The target was the FeoA domain protein of Fannyhessea vaginae, a member of a family associated with bacterial ferrous iron uptake.

Target sequence: MQQNKTVEIHGMSGDCMPLSFMREGSVCRVCAVRGNDDTKHHITSLGFVDGALVEIISKLSGSVIVRIKGTTFGIGSEIARRIYVH

The starting design was a 92-residue minibinder: GKKIRVLIAIIDKKTKNIERIMLRIAKELPNIIVLEPLPEELKKKYPGYLILKIIEEDTKEPVEEVAEKVKKILKEEGAKVLKIAPGEEEEQ

The two are predicted to dock like this:
Amino acid sequence: MQQNKTVEIHGMSGDCMPLSFMREGSVCRVCAVRGNDDTKHHITSLGFVDGALVEIISKLSGSVIVRIKGTTFGIGSEIARRIYVH
Amino acid sequence: GKKIRVLIAIIDKKTKNIERIMLRIAKELPNIIVLEPLPEELKKKYPGYLILKIIEEDTKEPVEEVAEKVKKILKEEGAKVLKIAPGEEEEQ
């Protein structure tokens, strides 16, 4: 009996990148949230769950305005770099 | 669940540059700002207002100091502010 638990993905293969790298006006999907358990829980509880559709509204110096299911969020740079999208 | 400190700012929804205000607040503080409508009961009394809910992440800063920073940004941007008050929410 053999369990296949291969996490062999190089970051470039999925093209997941920090939320703050996305262009204004683009629509992307959450692929990962990084951080300790409390941080990940908090961010996902706001709607940043795997596959969630995220609209990038505007950006300033690493901070972003996004929209998820009709709710608009302002995300500071410290938090935004923990959210990965594709 | 865990209780989270928030700061609630109720502002005129016709405030110019609401997005810039949100970006400035997010830059100044390690937080997330949620833009929300007023609850239906309050919306009847104050129909032209909306909520900026500032969710504070692991900050040790006294809520009064956070509120003063937010007030300064709102004043500089010319926002019409009905109220700013601290609050708590339960995270599930």
């Amino acid at each position: 009996m053999q369990q296949n638990k291969t996490v062999e993905i190089h970051g470039m293969s999925g093209d997941c990148m920090p939320l703050s790298f996305m262009r204004e006006g683009s629509v992307c999907r959450v692929c990962a949230v990084r951080g300790n358990d409390d941080t990940k829980h908090h961010i996902t509880s706001l709607g940043f769950v795997d596959g969630a559709l995220v609209e990038i509204i505007s950006k300033l110096s690493g901070s972003v305005i996004v929209r998820i299911k009709g709710t608009t969020f302002g995300i500071g740079s410290e938090i935004a770099r923990r959210i990965y999208v594709h | 669940g865990k209780k989270i400190r928030v700061l609630i700012a109720i502002i005129d929804k016709k405030t110019k540059n609401i997005e810039r205000i949100m970006l400035r607040i997010a830059k100044e503080l390690p937080n997330i700002i949620v833009l929300e409508p007023l609850p239906e009961e309050l919306k009847k009394k104050y129909p032209g207002y909306l909520i900026l809910k500032i969710i504070e992440e692991d900050t040790k800063e006294p809520v009064e100091e956070v509120a003063e920073k937010v007030k300064k940004i709102l004043k500089e941007e010319g926002a019409k502010v009905l109220k700013i008050a601290p609050g708590e929410e339960e995270e599930q």

The site on the target combined a strand surface with a helical one. The strand surface ran from Ile57 to Ile65, through a loop at Ser61, and from Thr71 to Ile75, followed by loop residue Gly76. The helices contributed Asp38, Thr39, His41, His42, Ile43, Leu46 and Ile79. All structures and binding outcomes described here were computed, and none was measured.

For the I55V variant, predicted binding to the target was about unchanged. Ile55, in the binder's third strand, had only grazed target His42 and Leu46, and the valine packed against His42. Both side chains are branched and nonpolar, so one methyl group apparently mattered little here. The starting design remained the running best.

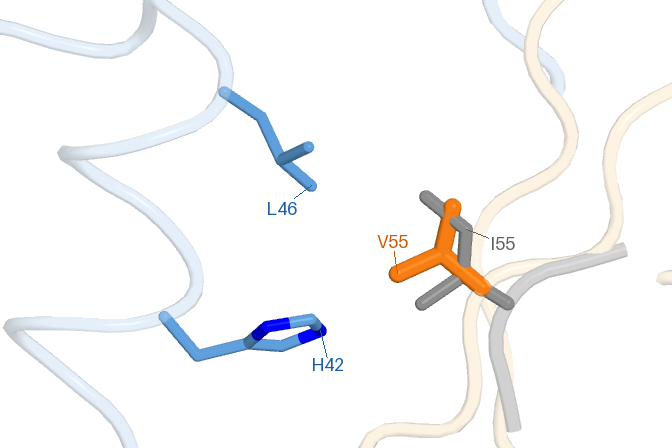
I55V beside target His42 and Leu46, with the old side chain in gray, the new one in orange and target residues in blue. Only one of the repeated predictions is pictured each time, with dashes for its possible hydrogen bonds; a bond that most other predictions lack is treated as absent in the text.

The thing to know about I4T is that it left the modelled interaction much as it was. This binder loop position made only marginal contact with target His42, whether as isoleucine or threonine. Elsewhere, binder Ile55 settled against His42, binder Glu57 lost its hydrogen bond to His42 and its contact with target Ile79, and binder Glu91 left target His41. These shifts had no clear net effect, and the substitution was not kept.

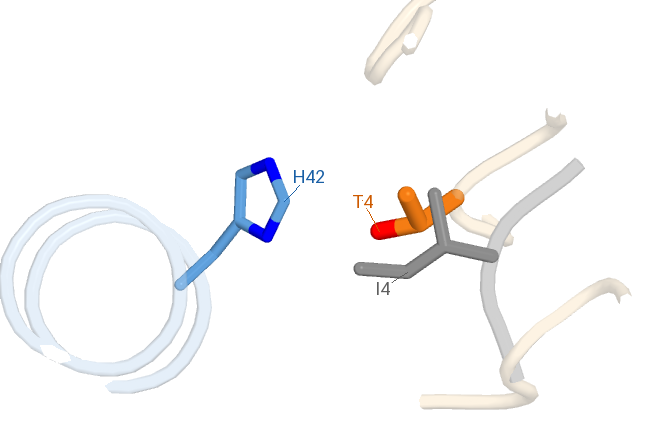
I4T near target His42, with the old binder laid onto the new pose.

Carrying L23N, the binder was expected to attach less firmly. Leu23, in its first helix, had rested on target Lys59, Leu60, Ser63, Val64 and Ile65. The variant could not be placed reliably, so its contacts were unknown, but a polar amide was probably a poor substitute for leucine among those nonpolar side chains. Leu23 stayed.

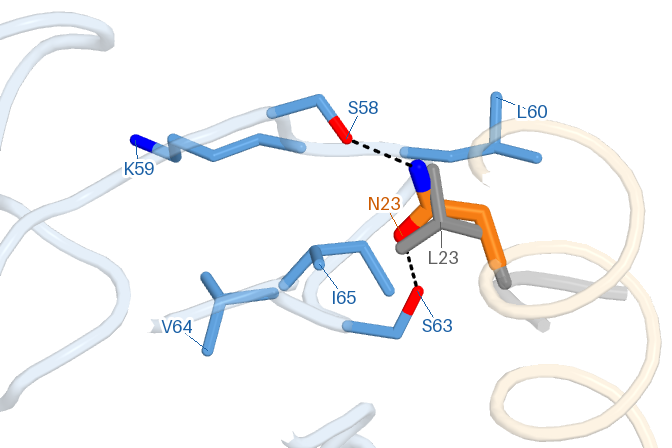
L23N with target Ser58, Lys59, Leu60, Ser63, Val64 and Ile65.

Consider N31A, which improved computed binding. Asn31, in the loop before the binder's second strand, had lain loosely beside target Gly74, Gly76 and Ile79. Ala31 formed a backbone hydrogen bond with the backbone of Gly76, suggesting that the small side chain let the main chain settle closer. Binder Ile4 also gained contact with target His42, while binder Glu57 lost its His42 hydrogen bond and Ile79 contact, and binder Glu91 left His41. This variant became the running best.

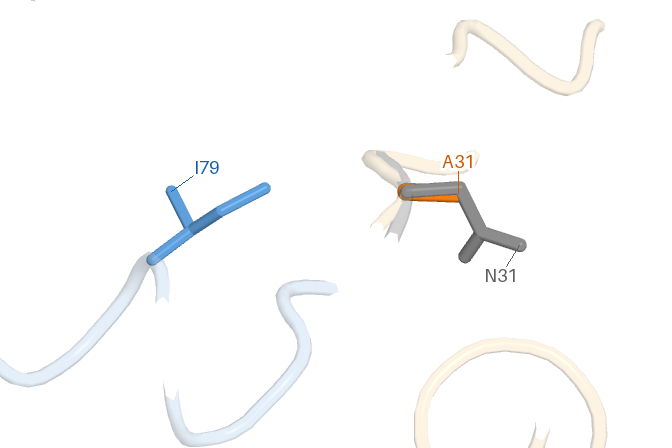
N31A beside target Ile79.

M22R, compared with the running best, was predicted to reduce affinity sharply. Met22, in the binder's first helix, had covered target Ile65, Thr72 and Phe73, and no dependable arrangement emerged with arginine. The likely difficulty was putting a charged group, which needs water or polar partners, against a largely hydrophobic patch. Methionine was retained.

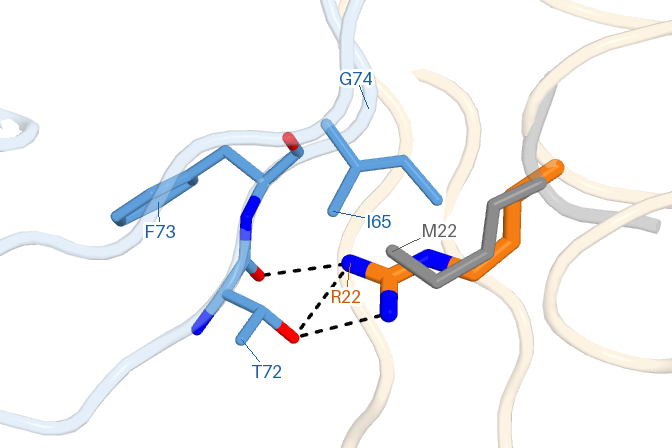
M22R with target Ile65, Thr72, Phe73 and Gly74.

After M22V, the binder was predicted to bind about as before. The shorter valine still reached target Ile65 but gave up Thr72 and Phe73, while binder Glu57 regained its hydrogen bond to target His42 and its contact with Ile79. Taken with the arginine result, this suggested that nonpolar character mattered more than reach at position 22. The running best kept Met22.

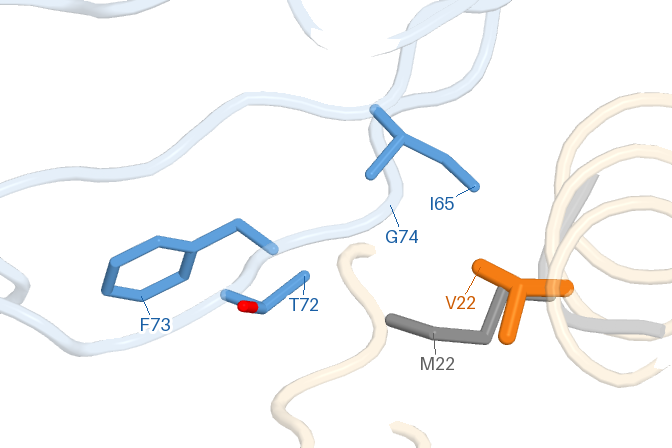
M22V with target Ile65, Thr72, Phe73 and Gly74.

For the A31G variant, modelled binding deteriorated. The backbone hydrogen bond to target Gly76 disappeared, leaving the glycine only brushing Gly74, Ile75, Gly76 and Ile79. Glycine allows many more backbone conformations than alanine, so the methyl group may have helped hold the loop in a bonding geometry. Ala31 stayed.

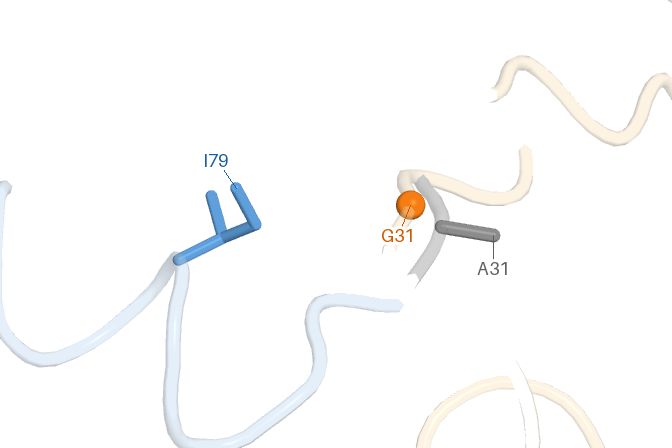
A31G beside target Ile79.

The point about A26F is that it greatly weakened the predicted interaction. Ala26, in the binder's first helix, had sat in light contact with target Ser63, Gly74, Ile75 and Gly76. The phenylalanine variant had no trustworthy placement. Sparse contacts need not mean spare room, and the ring probably could not fit where the helix passed over the target's strand. The substitution was dropped.

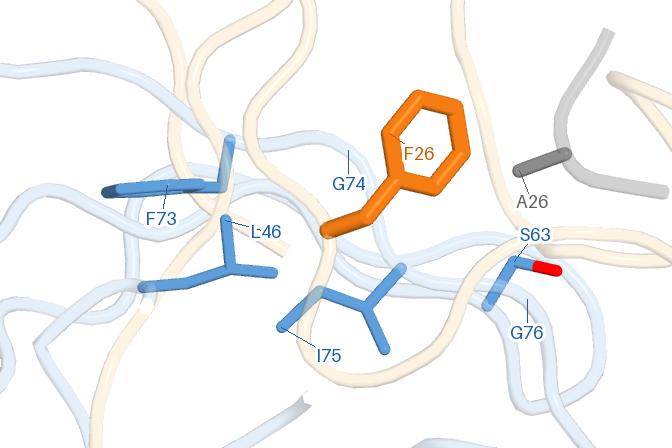
A26F laid onto the earlier design's pose, with target Leu46, Ser63, Phe73, Gly74, Ile75 and Gly76.

With L35I, the binder was computed to hold the target less firmly. Leu35, in its second strand, had both packed against target Thr72 and shared a backbone hydrogen bond with it. Isoleucine kept the packing but lost the bond, perhaps because branching next to the main chain disturbed the strand pairing. New contacts from binder Ile32 to target Phe73 and Ile75, and a hydrogen bond from binder Glu57 to target His42, did not compensate. Leucine was retained.

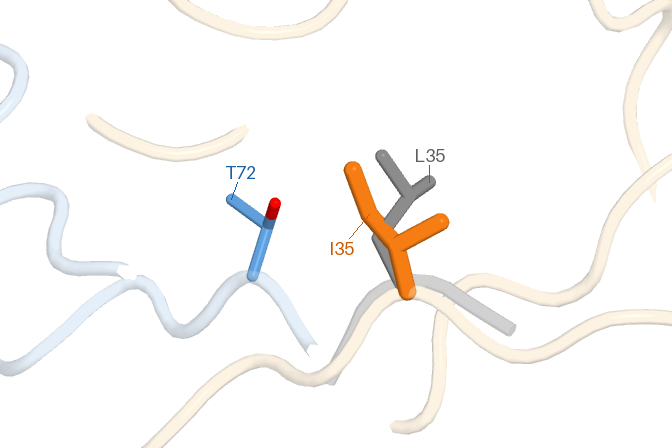
L35I beside target Thr72.

Take L23Y, which worsened predicted binding. The tyrosine hydrogen-bonded to the backbone of target Leu60 and lay against Leu60, Ser63 and Ile65, but it lacked leucine's contacts with Lys59 and Val64. A long, flat ring seemed to fit this patch less well than a compact aliphatic group, even with an added bond. The running best was unchanged.

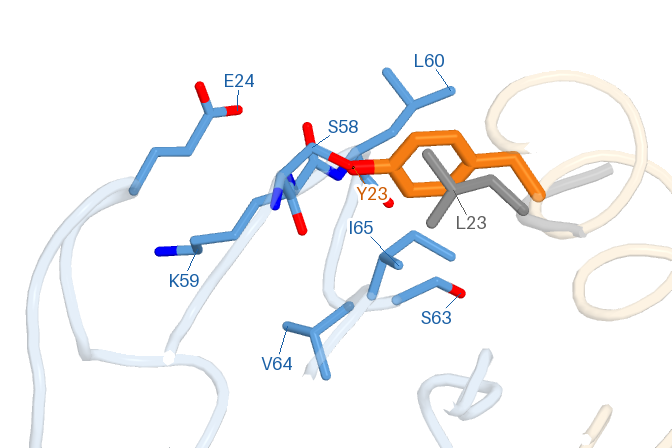
L23Y with target Glu24, Ser58, Lys59, Leu60, Ser63, Val64 and Ile65.

I32Y, set against the running best, was predicted to lower affinity by a wide margin. Ile32, in the binder's second strand, had nestled against target Leu46 and Ile79. No reliable complex was obtained with tyrosine. Its bulk and hydroxyl were plausibly hard to accommodate in a hydrophobic recess so close to the paired strands, and Ile32 stayed.

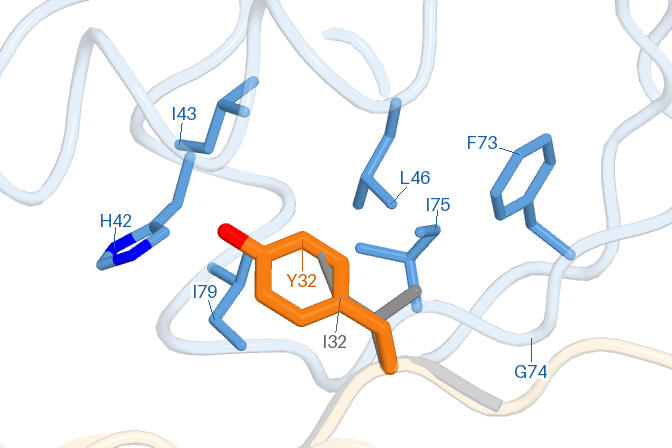
I32Y with target His42, Ile43, Leu46, Phe73, Gly74, Ile75 and Ile79.

After P30G, the binder was expected to bind much more tightly. Pro30, in the loop next to Ala31, had skimmed target Glu78 and Ile79, and glycine only skimmed Ile79, so the contacts did not explain the gain. One possibility is that removing proline's ring freed the loop and adjoining strand to sit with less strain. P30G joined N31A in the running best.

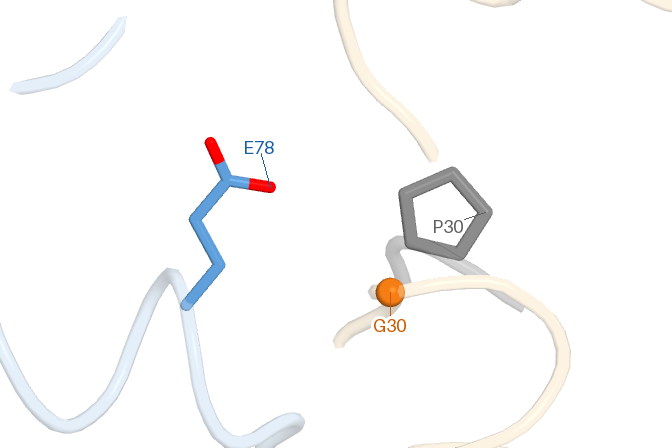
P30G beside target Glu78.

For the A31D variant, computed binding deteriorated severely. The backbone hydrogen bond to target Gly76 survived, so that bond alone could not account for the preference at this position. Aspartate may have been costly to shield from water near target Ile79, or been repelled by Glu78. Alanine, which had also outperformed asparagine and glycine, was kept.

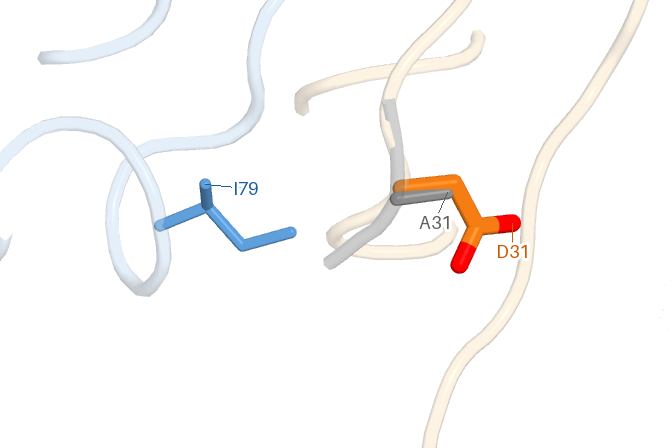
A31D beside target Ile79.

The thing to note about E57K is that it weakened the modelled interaction. In the running best, binder loop residue Glu57 had hydrogen-bonded to target Thr39 and leaned on His42. Lysine touched Thr39 but lost both the bond and the His42 contact. Those losses offered a plausible explanation, though they could not be separated from the charge reversal. The substitution was not kept.

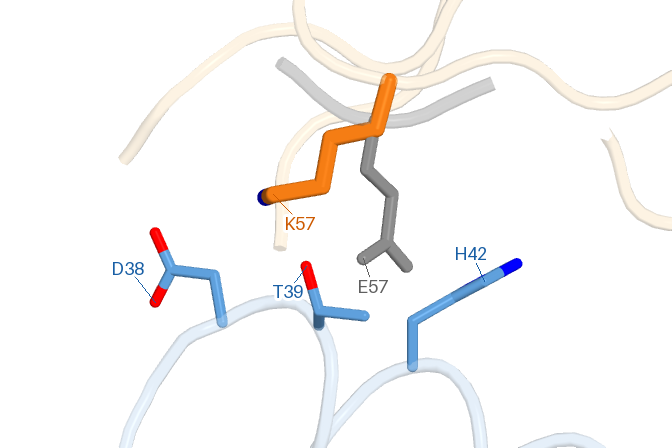
E57K with target Asp38, Thr39 and His42.

Carrying E57F, the binder was predicted to attach more firmly. Phenylalanine gave up the hydrogen bond to target Thr39 but packed across Thr39, His42, Ile43 and Ile79. Covering the two isoleucines with a nonpolar ring appeared to be worth more than a polar bond that had to compete with water. E57F was carried forward alongside P30G/N31A.

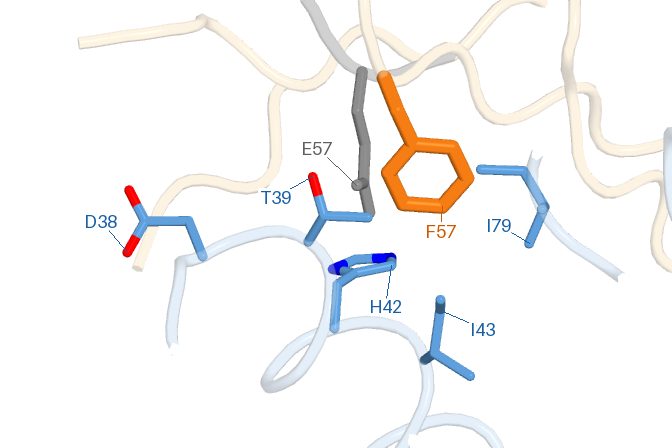
E57F with target Asp38, Thr39, His42, Ile43 and Ile79.

Consider I32V, which left computed binding about the same. The smaller strand residue kept its contact with target Ile79 and exchanged Leu46 for Ile75. This recess seemed to accept either compact branched side chain, in contrast to tyrosine. Ile32 remained in the running best.

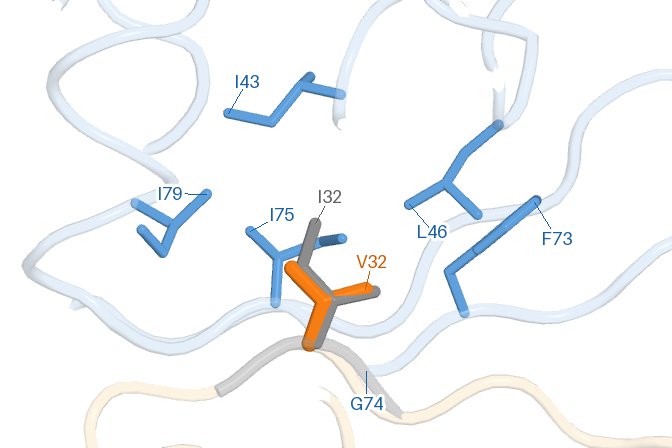
I32V with target Ile43, Leu46, Phe73, Gly74, Ile75 and Ile79.

F57L, compared with the running best, was predicted to roughly preserve affinity. Leucine no longer reached target Thr39 but still covered His42, Ile43 and Ile79. This implied that the benefit at binder position 57 came from hydrophobic coverage and did not require an aromatic ring. Phe57 stayed.

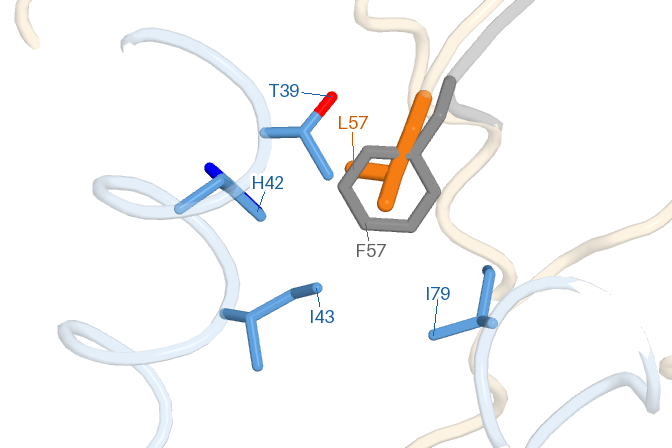
F57L with target Thr39, His42, Ile43 and Ile79.

After L23N, this time on the P30G/N31A/E57F background, the binder was expected to bind far more loosely. Asparagine hydrogen-bonded to target Ser58, Ser63 and the backbone of Val64, and its own backbone also bonded to Ser63. It kept leucine's packing against Leu60 and Ile65 but not against Ser63 and Val64, and binder Met22 came away from target Ile65. The new bonds probably did little more than replace bonds to water, while nonpolar packing was lost. Leu23 was retained.

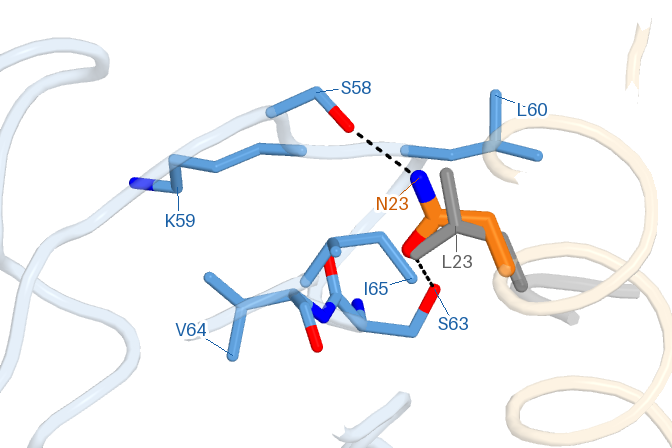
L23N with target Ser58, Lys59, Leu60, Ser63, Val64 and Ile65.

For the L23E variant, predicted binding declined. Glutamate hydrogen-bonded to target Ser58, bonded through its backbone to Ser63, and lay against Leu60, Ser63 and Ile65. The Val64 contact was lost, and binder Met22 again left target Ile65. As with asparagine and tyrosine, polar bonds apparently could not make up for leucine's fit, and the substitution was dropped.

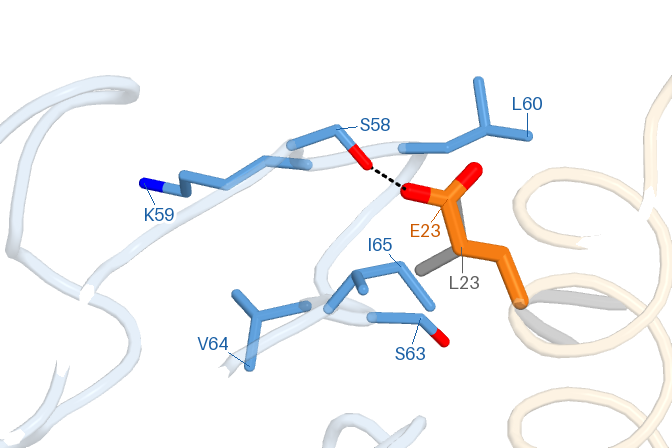
L23E with target Ser58, Lys59, Leu60, Ser63, Val64 and Ile65.

The best design overall was P30G/N31A/E57F. Its predicted binding was far better than that of the starting design, and its interface was modelled with confidence.

Its sequence: GKKIRVLIAIIDKKTKNIERIMLRIAKELGAIIVLEPLPEELKKKYPGYLILKIIEFDTKEPVEEVAEKVKKILKEEGAKVLKIAPGEEEEQ

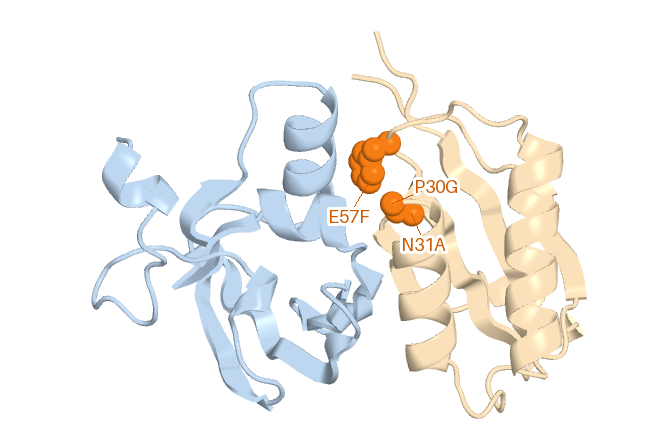
The whole final complex, with the target in pale blue, the binder in pale orange and the side chains that differ from the start as orange spheres.

The predictions favored a binder that paired its backbone with the target's strand and covered the hydrophobic surfaces around it. Binder Ala31, Ile33 and Leu35 made main-chain hydrogen bonds to target Gly76, Gly74 and Thr72, respectively, while binder Val34 rested on target Phe73. Along this stretch, glycine was strongly preferred to proline at position 30, alanine to asparagine, glycine and especially aspartate at 31, and leucine to isoleucine at 35.

On the binder's first helix, the predictions favored leucine at 23, against target Leu60, Ser63, Val64 and Ile65, and a nonpolar residue such as methionine or valine at 22, against Ile65. Position 26, which met target Ile75 in the final complex, was best left as a small alanine. Toward the target's helices, isoleucine or valine suited binder position 32, and phenylalanine or leucine suited 57, over target His42, Ile43 and Ile79. Binder positions 4 and 55 tolerated the modest substitutions tried.

The choices to avoid, by these predictions, were large aromatic rings at binder positions 26 and 32, the charged residues tried at 22, 23, 31 and 57, and trading the nonpolar fit of Leu23 for extra hydrogen bonds.